The target is an effector-associated domain-containing protein from Caldilineaceae.

Target sequence: MSNKRLANIPDGPNTRTTRPLAGRQFAALMDALCATFSFEEIRSLAREGLGIEPDDIAAGVNRRQYVFELLVWCERGAHMQEFVAAALAAKPDATELAALAEQLGFAGNAGTPG

Starting binder sequence: LSKSFLRKLKEAAKVKSKIPSPSAFFNYFFRNYGDDSDNGEDFYNAYVLAENDPKKFEELIAEAAAA

Predicted starting complex, target first:
Amino acid sequence: MSNKRLANIPDGPNTRTTRPLAGRQFAALMDALCATFSFEEIRSLAREGLGIEPDDIAAGVNRRQYVFELLVWCERGAHMQEFVAAALAAKPDATELAALAEQLGFAGNAGTPG
Amino acid sequence: LSKSFLRKLKEAAKVKSKIPSPSAFFNYFFRNYGDDSDNGEDFYNAYVLAENDPKKFEELIAEAAAA
């Protein structure tokens, strides 16, 4: 029951998401964000939620590629929990995104990593 | 990998010689074939391959082109 494919980081709520997402999980997150936010909302989310200029990171002219590029950056920099938390704060009614975030472990405490 | 993803990759591979960089080719591939909700997992896994093991990504491209 517990410990499925967990190396050194069992269910740790304050751990940044440093492990890569499984491809299915990444794709689901990309799709949920695209279903929840318009292109301009994604840009605002990155600016306001992460404090970055998303156009410096992502060049995609379609929303899906843009989101893909942002999520890759978030994954490499351990910003995924921060980005997902910002997204949920922006649209608390996004049931699909909230359910996915819980499934991925992002819905837990986003406190300061040690 | 799904058959629809491999079909898309085979079509994109026709221009691979014009885009020798694996990461540049992946960006072209996603840009032209990734704008739907299908194959997202396959696209991510191919991205990871292009970044972490580009020789295997080149092999995947060649296999798709030959199929």

Every structure and every statement about binding here comes from computation, with no experimental measurement behind it.

## Trial 1

The binder changes from D to E at position 35 and Y to K at position 44. Predicted affinity decreases, and the starting design is kept. The binder's Y44, on helix 3, lies against the target's G23, F26 and F68 and hydrogen bonds to E75, while loop residue D35 only grazes the target. The variant has no reliable pose; losing the aromatic ring is the likelier cause.

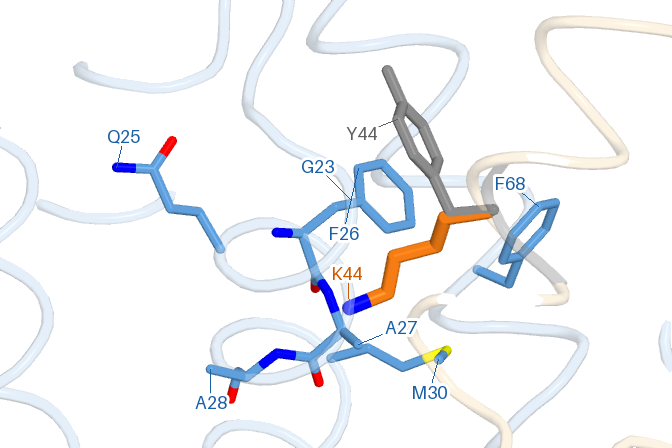
Y to K at binder position 44, overlaid on the earlier pose, with the old side chain gray, the new one orange and target residues including G23, F26 and F68 blue. Dashes in these pictures mark polar contacts in a single prediction; some don't hold up in repeat predictions, and the text doesn't count them.

## Trial 2

This trial combines F to W at position 26, F to D at 30, G to F at 40 and Y to F at 44. It comes out behind in the prediction, with its placement uncertain. The binder's F26, F30 and Y44 all meet the target's F68 in the starting design. Disturbing all three, including swapping one ring for a charge, plausibly breaks up a shared hydrophobic core.

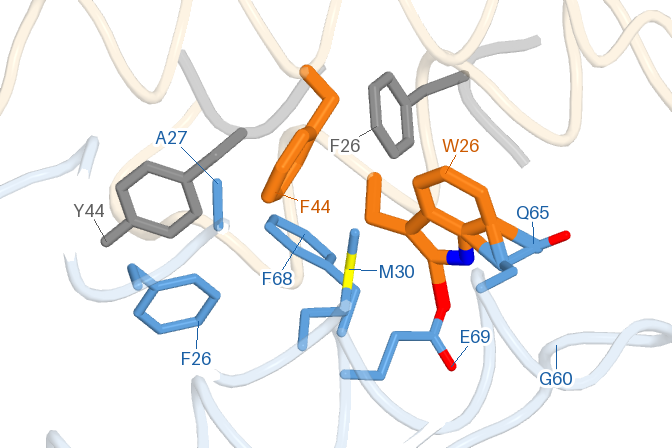
Y to F at binder position 44 and F to W at 26, near the target's F26, Q65 and F68.

## Trial 3

Helix 2 takes F to Y at position 30 and R to L at position 31. Predicted affinity is lower. The binder's F30 rests on the target's Q65 and F68, and R31 brushes V61, N62 and Q65. No dependable pose emerges, so a poorly accommodated tyrosine hydroxyl is only one possible explanation.

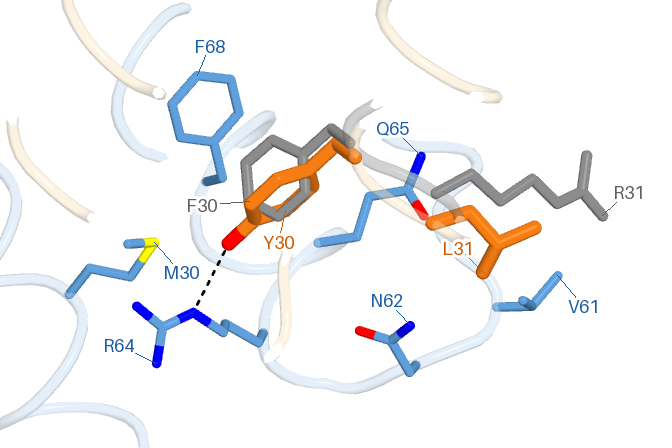
F to Y at binder position 30 and R to L at 31, beside the target's V61, Q65 and F68.

## Trial 4

The mutations are L to P at position 1, K to E at 18, N to R at 27 and D to Q at 35. Predicted affinity increases greatly, making this the best design so far.

The binder's N27 hydrogen bonded to the target's Q65. R27 has a backbone hydrogen bond with that residue and also reaches the target's E69, where its positive charge forms a salt bridge. Q35 turns a glancing contact into a hydrogen bond with the target's N62, and the binder's R31 settles against V61. Positions 1 and 18 have no lasting target contact, so the new polar pairings probably matter most, though neither is tested alone.

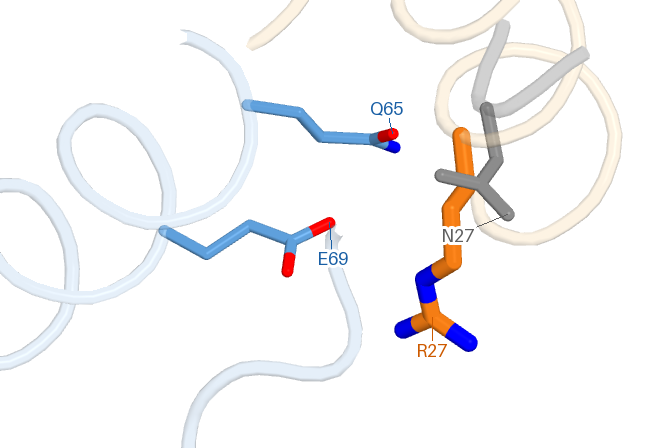
N to R at binder position 27, with the target's Q65 and E69.

## Trial 5

With E to Y at position 41 and N to M at position 52, the design falls far behind in the prediction. The binder's E41 sits against the target's G23 and R24, whereas N52 is not a regular contact. The new pose is unresolved, but a large ring may crowd the target's backbone around G23.

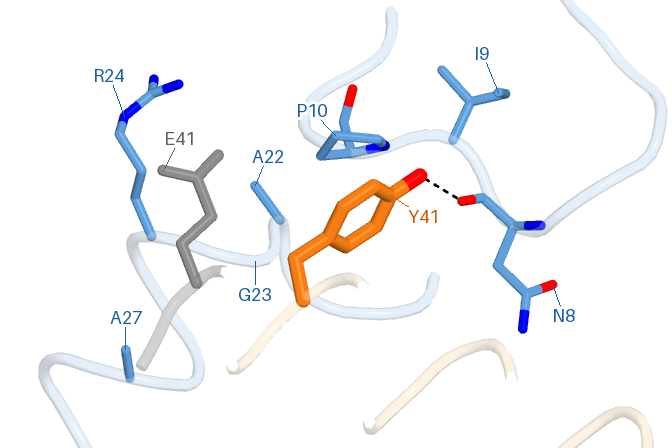
E to Y at binder position 41, near the target's G23, R24 and A27.

## Trial 6

Here the binder receives R to I at position 31, D to G at 36, G to A at 40 and E to D at 41. Predicted affinity is much lower. Before mutation, R31 touches the target's V61, D36 has a backbone hydrogen bond with R64, G40 skims A27 and R64, and E41 meets G23 and R24. Without a trustworthy new pose, these effects cannot be separated.

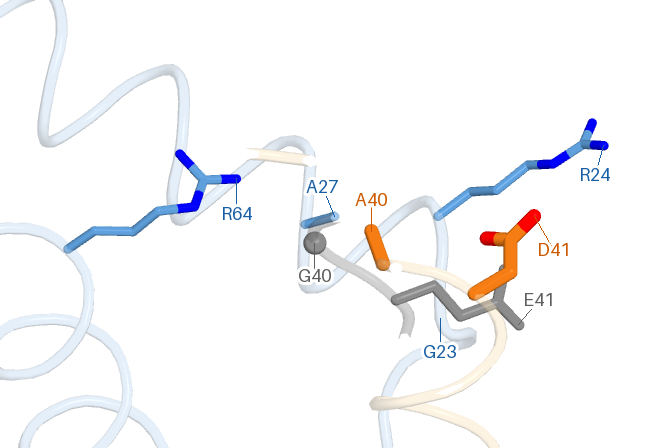
E to D at binder position 41 and G to A at 40, with the target's G23, R24, A27 and R64.

## Trial 7

E to I at position 41 is paired with Y to M at position 47. Predicted affinity decreases sharply, and the binder cannot be placed with confidence. Its Y47 covers the target's F68 and V72, a greasy surface that flexible methionine may fit less well. Branched isoleucine could also be awkward beside the target's G23.

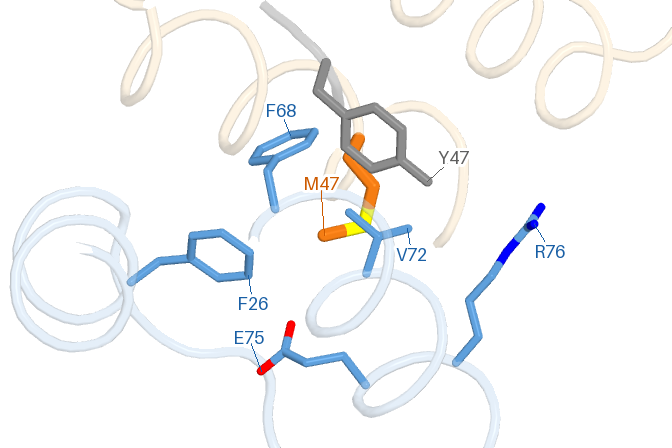
Y to M at binder position 47, near the target's F68, V72 and R76.

## Trial 8

Two acids enter, Q to E at position 35 and Y to E at position 47. The variant comes out far behind in the prediction.

The binder's E47 still meets the target's F68 and V72 and adds a salt bridge to R76, but E35 loses the hydrogen bond to N62. The pose shifts, and the binder's R31 takes over the bridge to the target's E69 from R27. The new contacts apparently cannot make up for the lost ring and the disrupted ones.

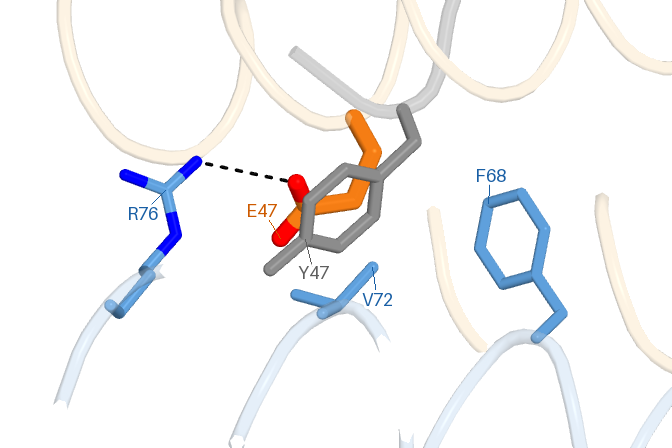
Y to E at binder position 47, with the target's F68, V72 and R76.

## Trial 9

This trial makes R to F at position 31 and Y to F at position 44. Predicted affinity is far lower, with no convincing pose. Phenylalanine keeps the ring at binder position 44 but lacks the hydroxyl that bonds to the target's E75. That bond may be important, although the new ring at position 31, previously next to the target's V61, could also be responsible.

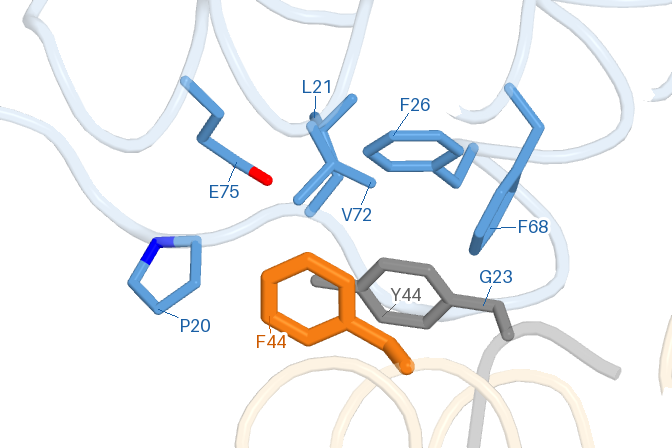
Y to F at binder position 44, among the target's G23, F26, F68 and E75.

## Trial 10

F to Y at position 30 and E to W at position 41 leave the design well behind in the prediction. The binder's F30 nestles among the target's R64, Q65 and F68, and E41 lies against G23 and R24. Both sites may be short of room for larger side chains, though the modelled complex is too uncertain to show it.

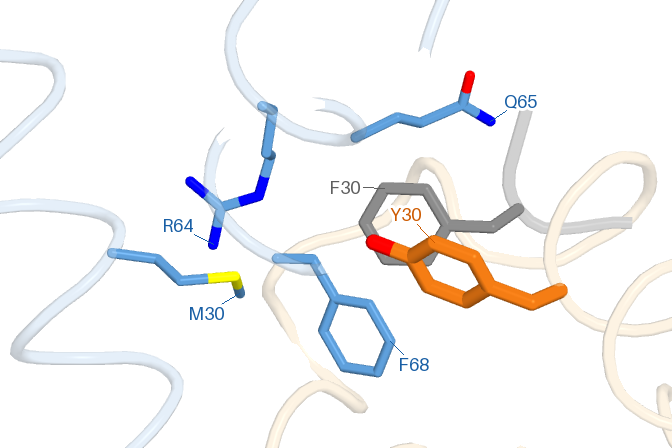
F to Y at binder position 30, near the target's R64, Q65 and F68.

## Trial 11

The mutations are F to Y at position 26 and E to Q at position 41. Predicted affinity decreases substantially. The binder's F26 leans on the target's F68, where an added hydroxyl may lack a partner, while glutamine removes the charge beside the target's R24 without freeing space. No reliable pose is available to explain so large an effect from such conservative changes.

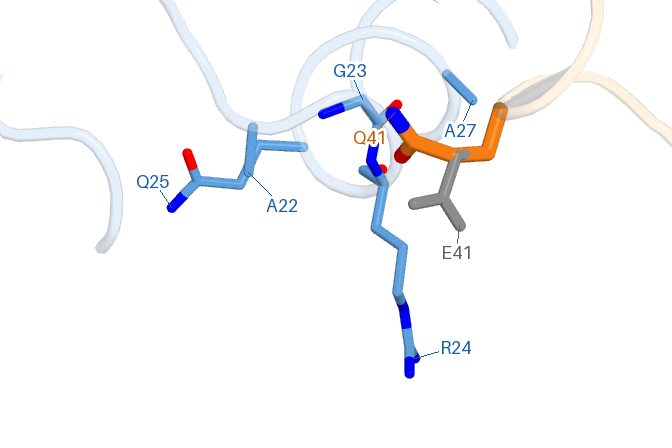
E to Q at binder position 41, overlaid on the earlier pose near the target's G23 and R24.

## Trial 12

The start of helix 3 takes S to P at position 37 and N to D at position 39. Predicted affinity is higher, and this becomes the best design so far.

Like the serine, the binder's P37 only skims the target's D31 and R64, and position 39 stays out of steady contact. The binder's Q35 now rests on the target's R64, while D36 loses its backbone hydrogen bond there. This exchange hardly explains the gain. Proline and aspartate both suit the first turn of a helix, so they may steady the binder itself.

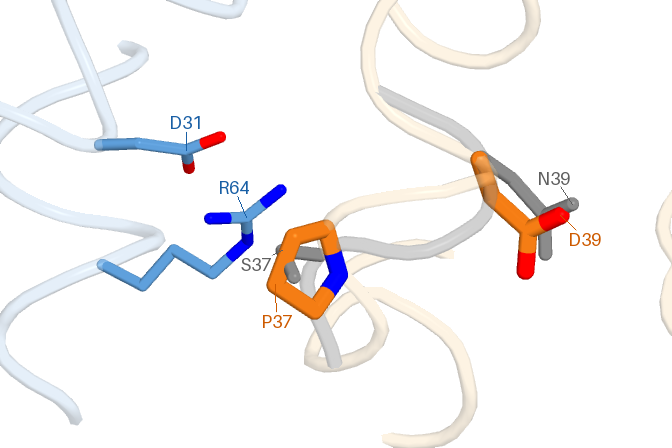
S to P at binder position 37 and N to D at 39, with the target's D31 and R64.

## Trial 13

R to Q at position 31 comes with E to A at position 41. The design comes out ahead in the prediction, and both mutations are carried forward.

The binder's Q31 keeps the contact with the target's V61. A41 still meets the target's G23 and R24, but gives up a salt bridge that E41 has by now formed with R24. Glycine leaves the target's backbone exposed, so a methyl group may fit there more neatly than a long side chain. Either mutation could account for the gain.

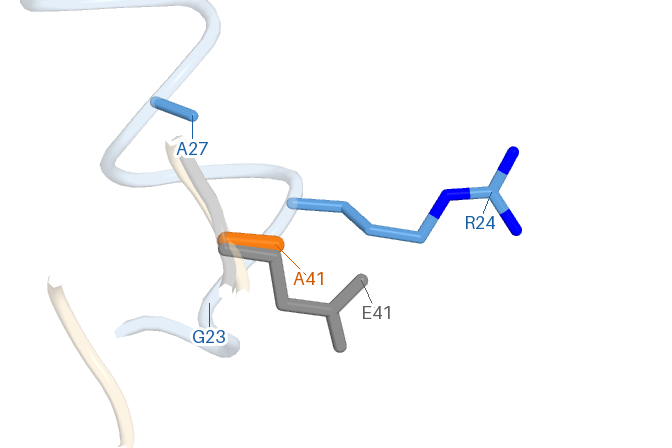
E to A at binder position 41, facing the target's G23, R24 and A27.

## Trial 14

The binder takes Q to V at position 31, P to V at 37, A to V at 41 and Y to R at 47. Predicted affinity is much lower, and the pose is undetermined. Arginine replaces the ring covering the target's F68 and V72 and could repel its nearby R76. The three valines, which favor helices less than alanine or glutamine do, may add to the cost.

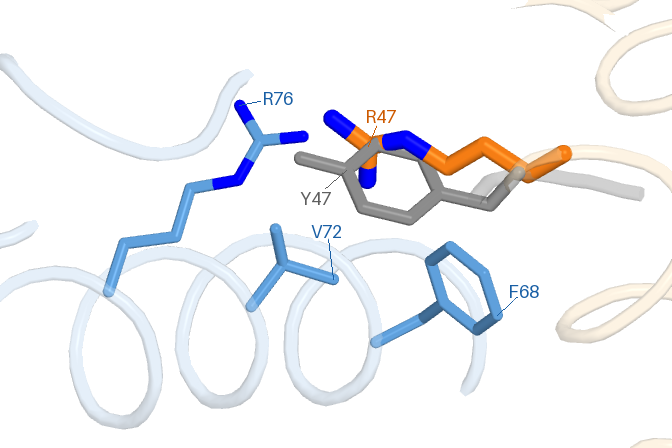
Y to R at binder position 47, near the target's F68, V72 and R76.

## Trial 15

This trial introduces F to L at position 29, Q to E at 31, Q to E at 35 and A to E at 41. Predicted affinity decreases.

The binder's E41 regains its salt bridge with the target's R24, and E31 still touches V61. E35 keeps the hydrogen bond to the target's N62 but no longer rests on R64. Position 29 has no stable target contact, though it could affect the binder's fold. Restoring the bridge is not enough to offset the combined changes.

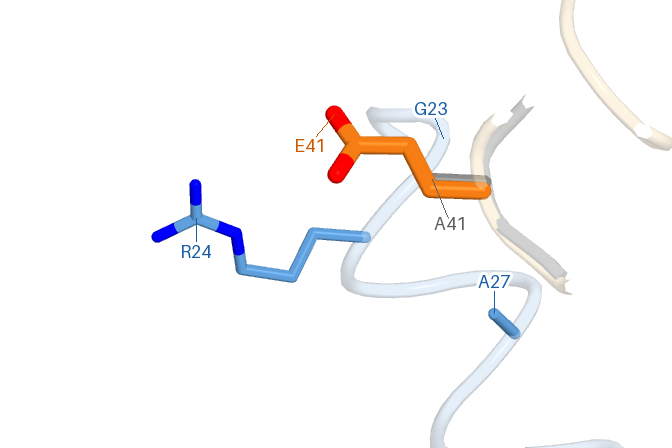
A to E at binder position 41, with the target's G23, R24 and A27.

## Trial 16

With F to E at position 30 and Y to L at position 44, the variant lands far behind in the prediction. Two of the binder's rings around the target's F68 disappear, as does the hydroxyl that bonds to E75. No credible pose remains, consistent with these residues anchoring the interface.

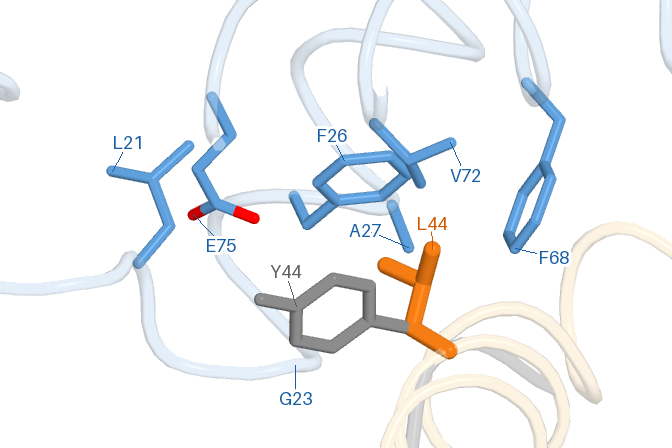
Y to L at binder position 44, overlaid on the earlier pose near the target's F26, F68 and E75.

## Trial 17

The mutations are S to K at position 23 and K to E at position 55. Predicted affinity is essentially unchanged, and neither is kept. Neither position holds a contact with the target before or after, which probably explains the tolerance. The binder's R27 gains a hydrogen bond to the backbone of the target's A59, without evident benefit.

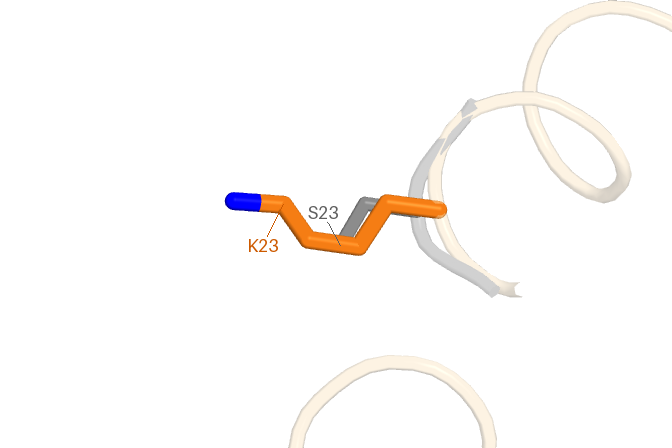
S to K at binder position 23, with no target residue close enough to draw.

## Trial 18

F to Y at position 30 joins D to M at 36, A to K at 41 and N to F at 45. Predicted affinity decreases steeply.

The binder adopts a different pose. Its Y30 leaves the target's R64, Q65 and F68 for V72 and a hydrogen bond to E75, while M36 meets I57, E69 and V72. The binder's K41 loses the target's G23 and R24, perhaps because it is long and shares arginine's charge. The new contacts seem a poor substitute for the original arrangement.

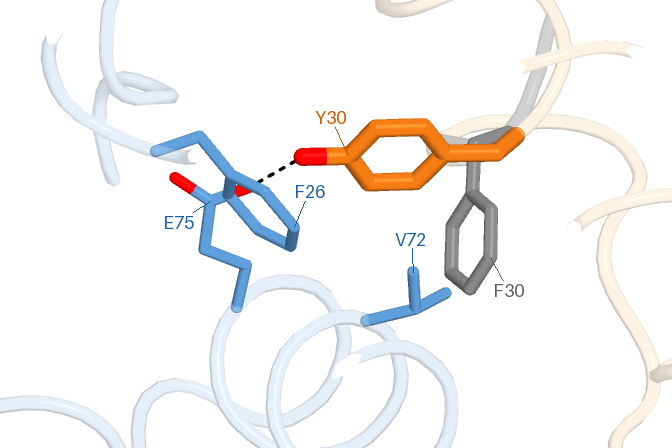
F to Y at binder position 30, with the old binder overlaid on the new pose near the target's F26, V72 and E75.

## Trial 19

The binder changes from F to M at position 30 and Q to L at position 35. Predicted affinity is far lower, so the mutations are dropped.

The binder's M30 still touches the target's F68 but moves from R64 toward E69. L35 trades the target's N62 and R64 for M30 and F68. Elsewhere, the binder's R27 and G34 lose their backbone hydrogen bonds, and Q31 leaves the target's V61. Leucine may draw the loop toward the hydrophobic patch at the expense of its polar contacts.

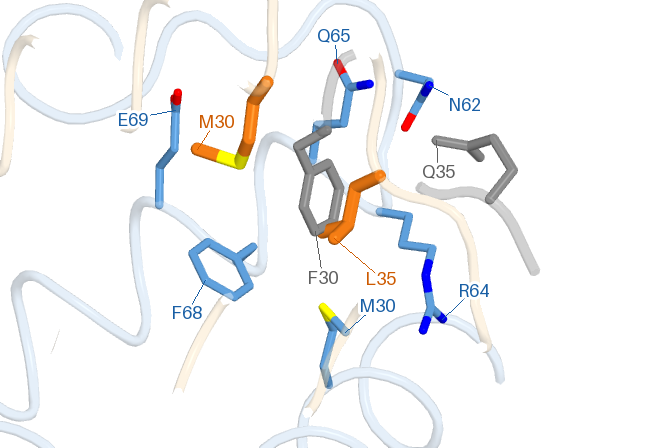
F to M at binder position 30 and Q to L at 35, among the target's M30, N62, R64 and F68.

## What the predictions favor

The best design overall comes from trial 13 and includes the mutations from trials 4 and 12. It has a confidently modelled interface and far higher predicted affinity than the start.

Final binder sequence: PSKSFLRKLKEAAKVKSEIPSPSAFFRYFFQNYGQDPDDGADFYNAYVLAENDPKKFEELIAEAAAA

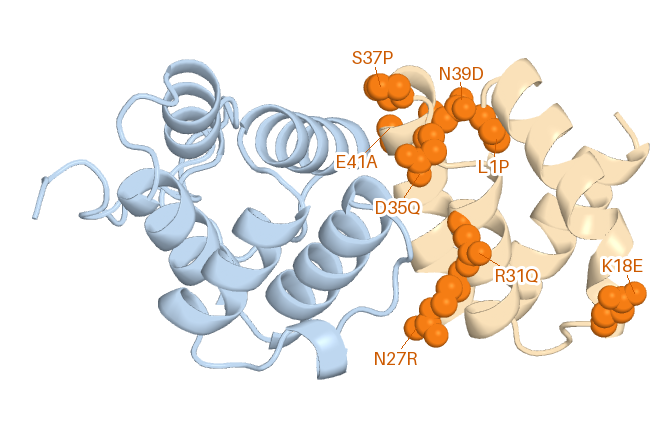
The final complex, with the target pale blue, the binder pale orange and side chains that differ from the start as orange spheres.

The predictions favor four aromatic binder residues around the target's F68: phenylalanines at 26 and 30, and tyrosines at 44 and 47. The binder's Y44 also covers the target's G23 and F26 and bonds to E75, while Y47 extends to V72. Every variant altering one of these rings falls behind, although each carries other mutations too.

Around that core, they favor the binder's R27 for the target's Q65 and E69, neutral Q31 beside V61, and Q35 for N62 and R64, with G34 making a backbone hydrogen bond to R64. Small A41 suits the surface at the target's G23 and R24, and P37 with D39 may stabilize the start of the binder's helix 3.

The modelled results argue against replacing the core rings, even conservatively, against bulky or branched residues at binder position 41, and against hydrophobic residues at 31 or 35. They also discourage adding a salt bridge at the expense of a good fit.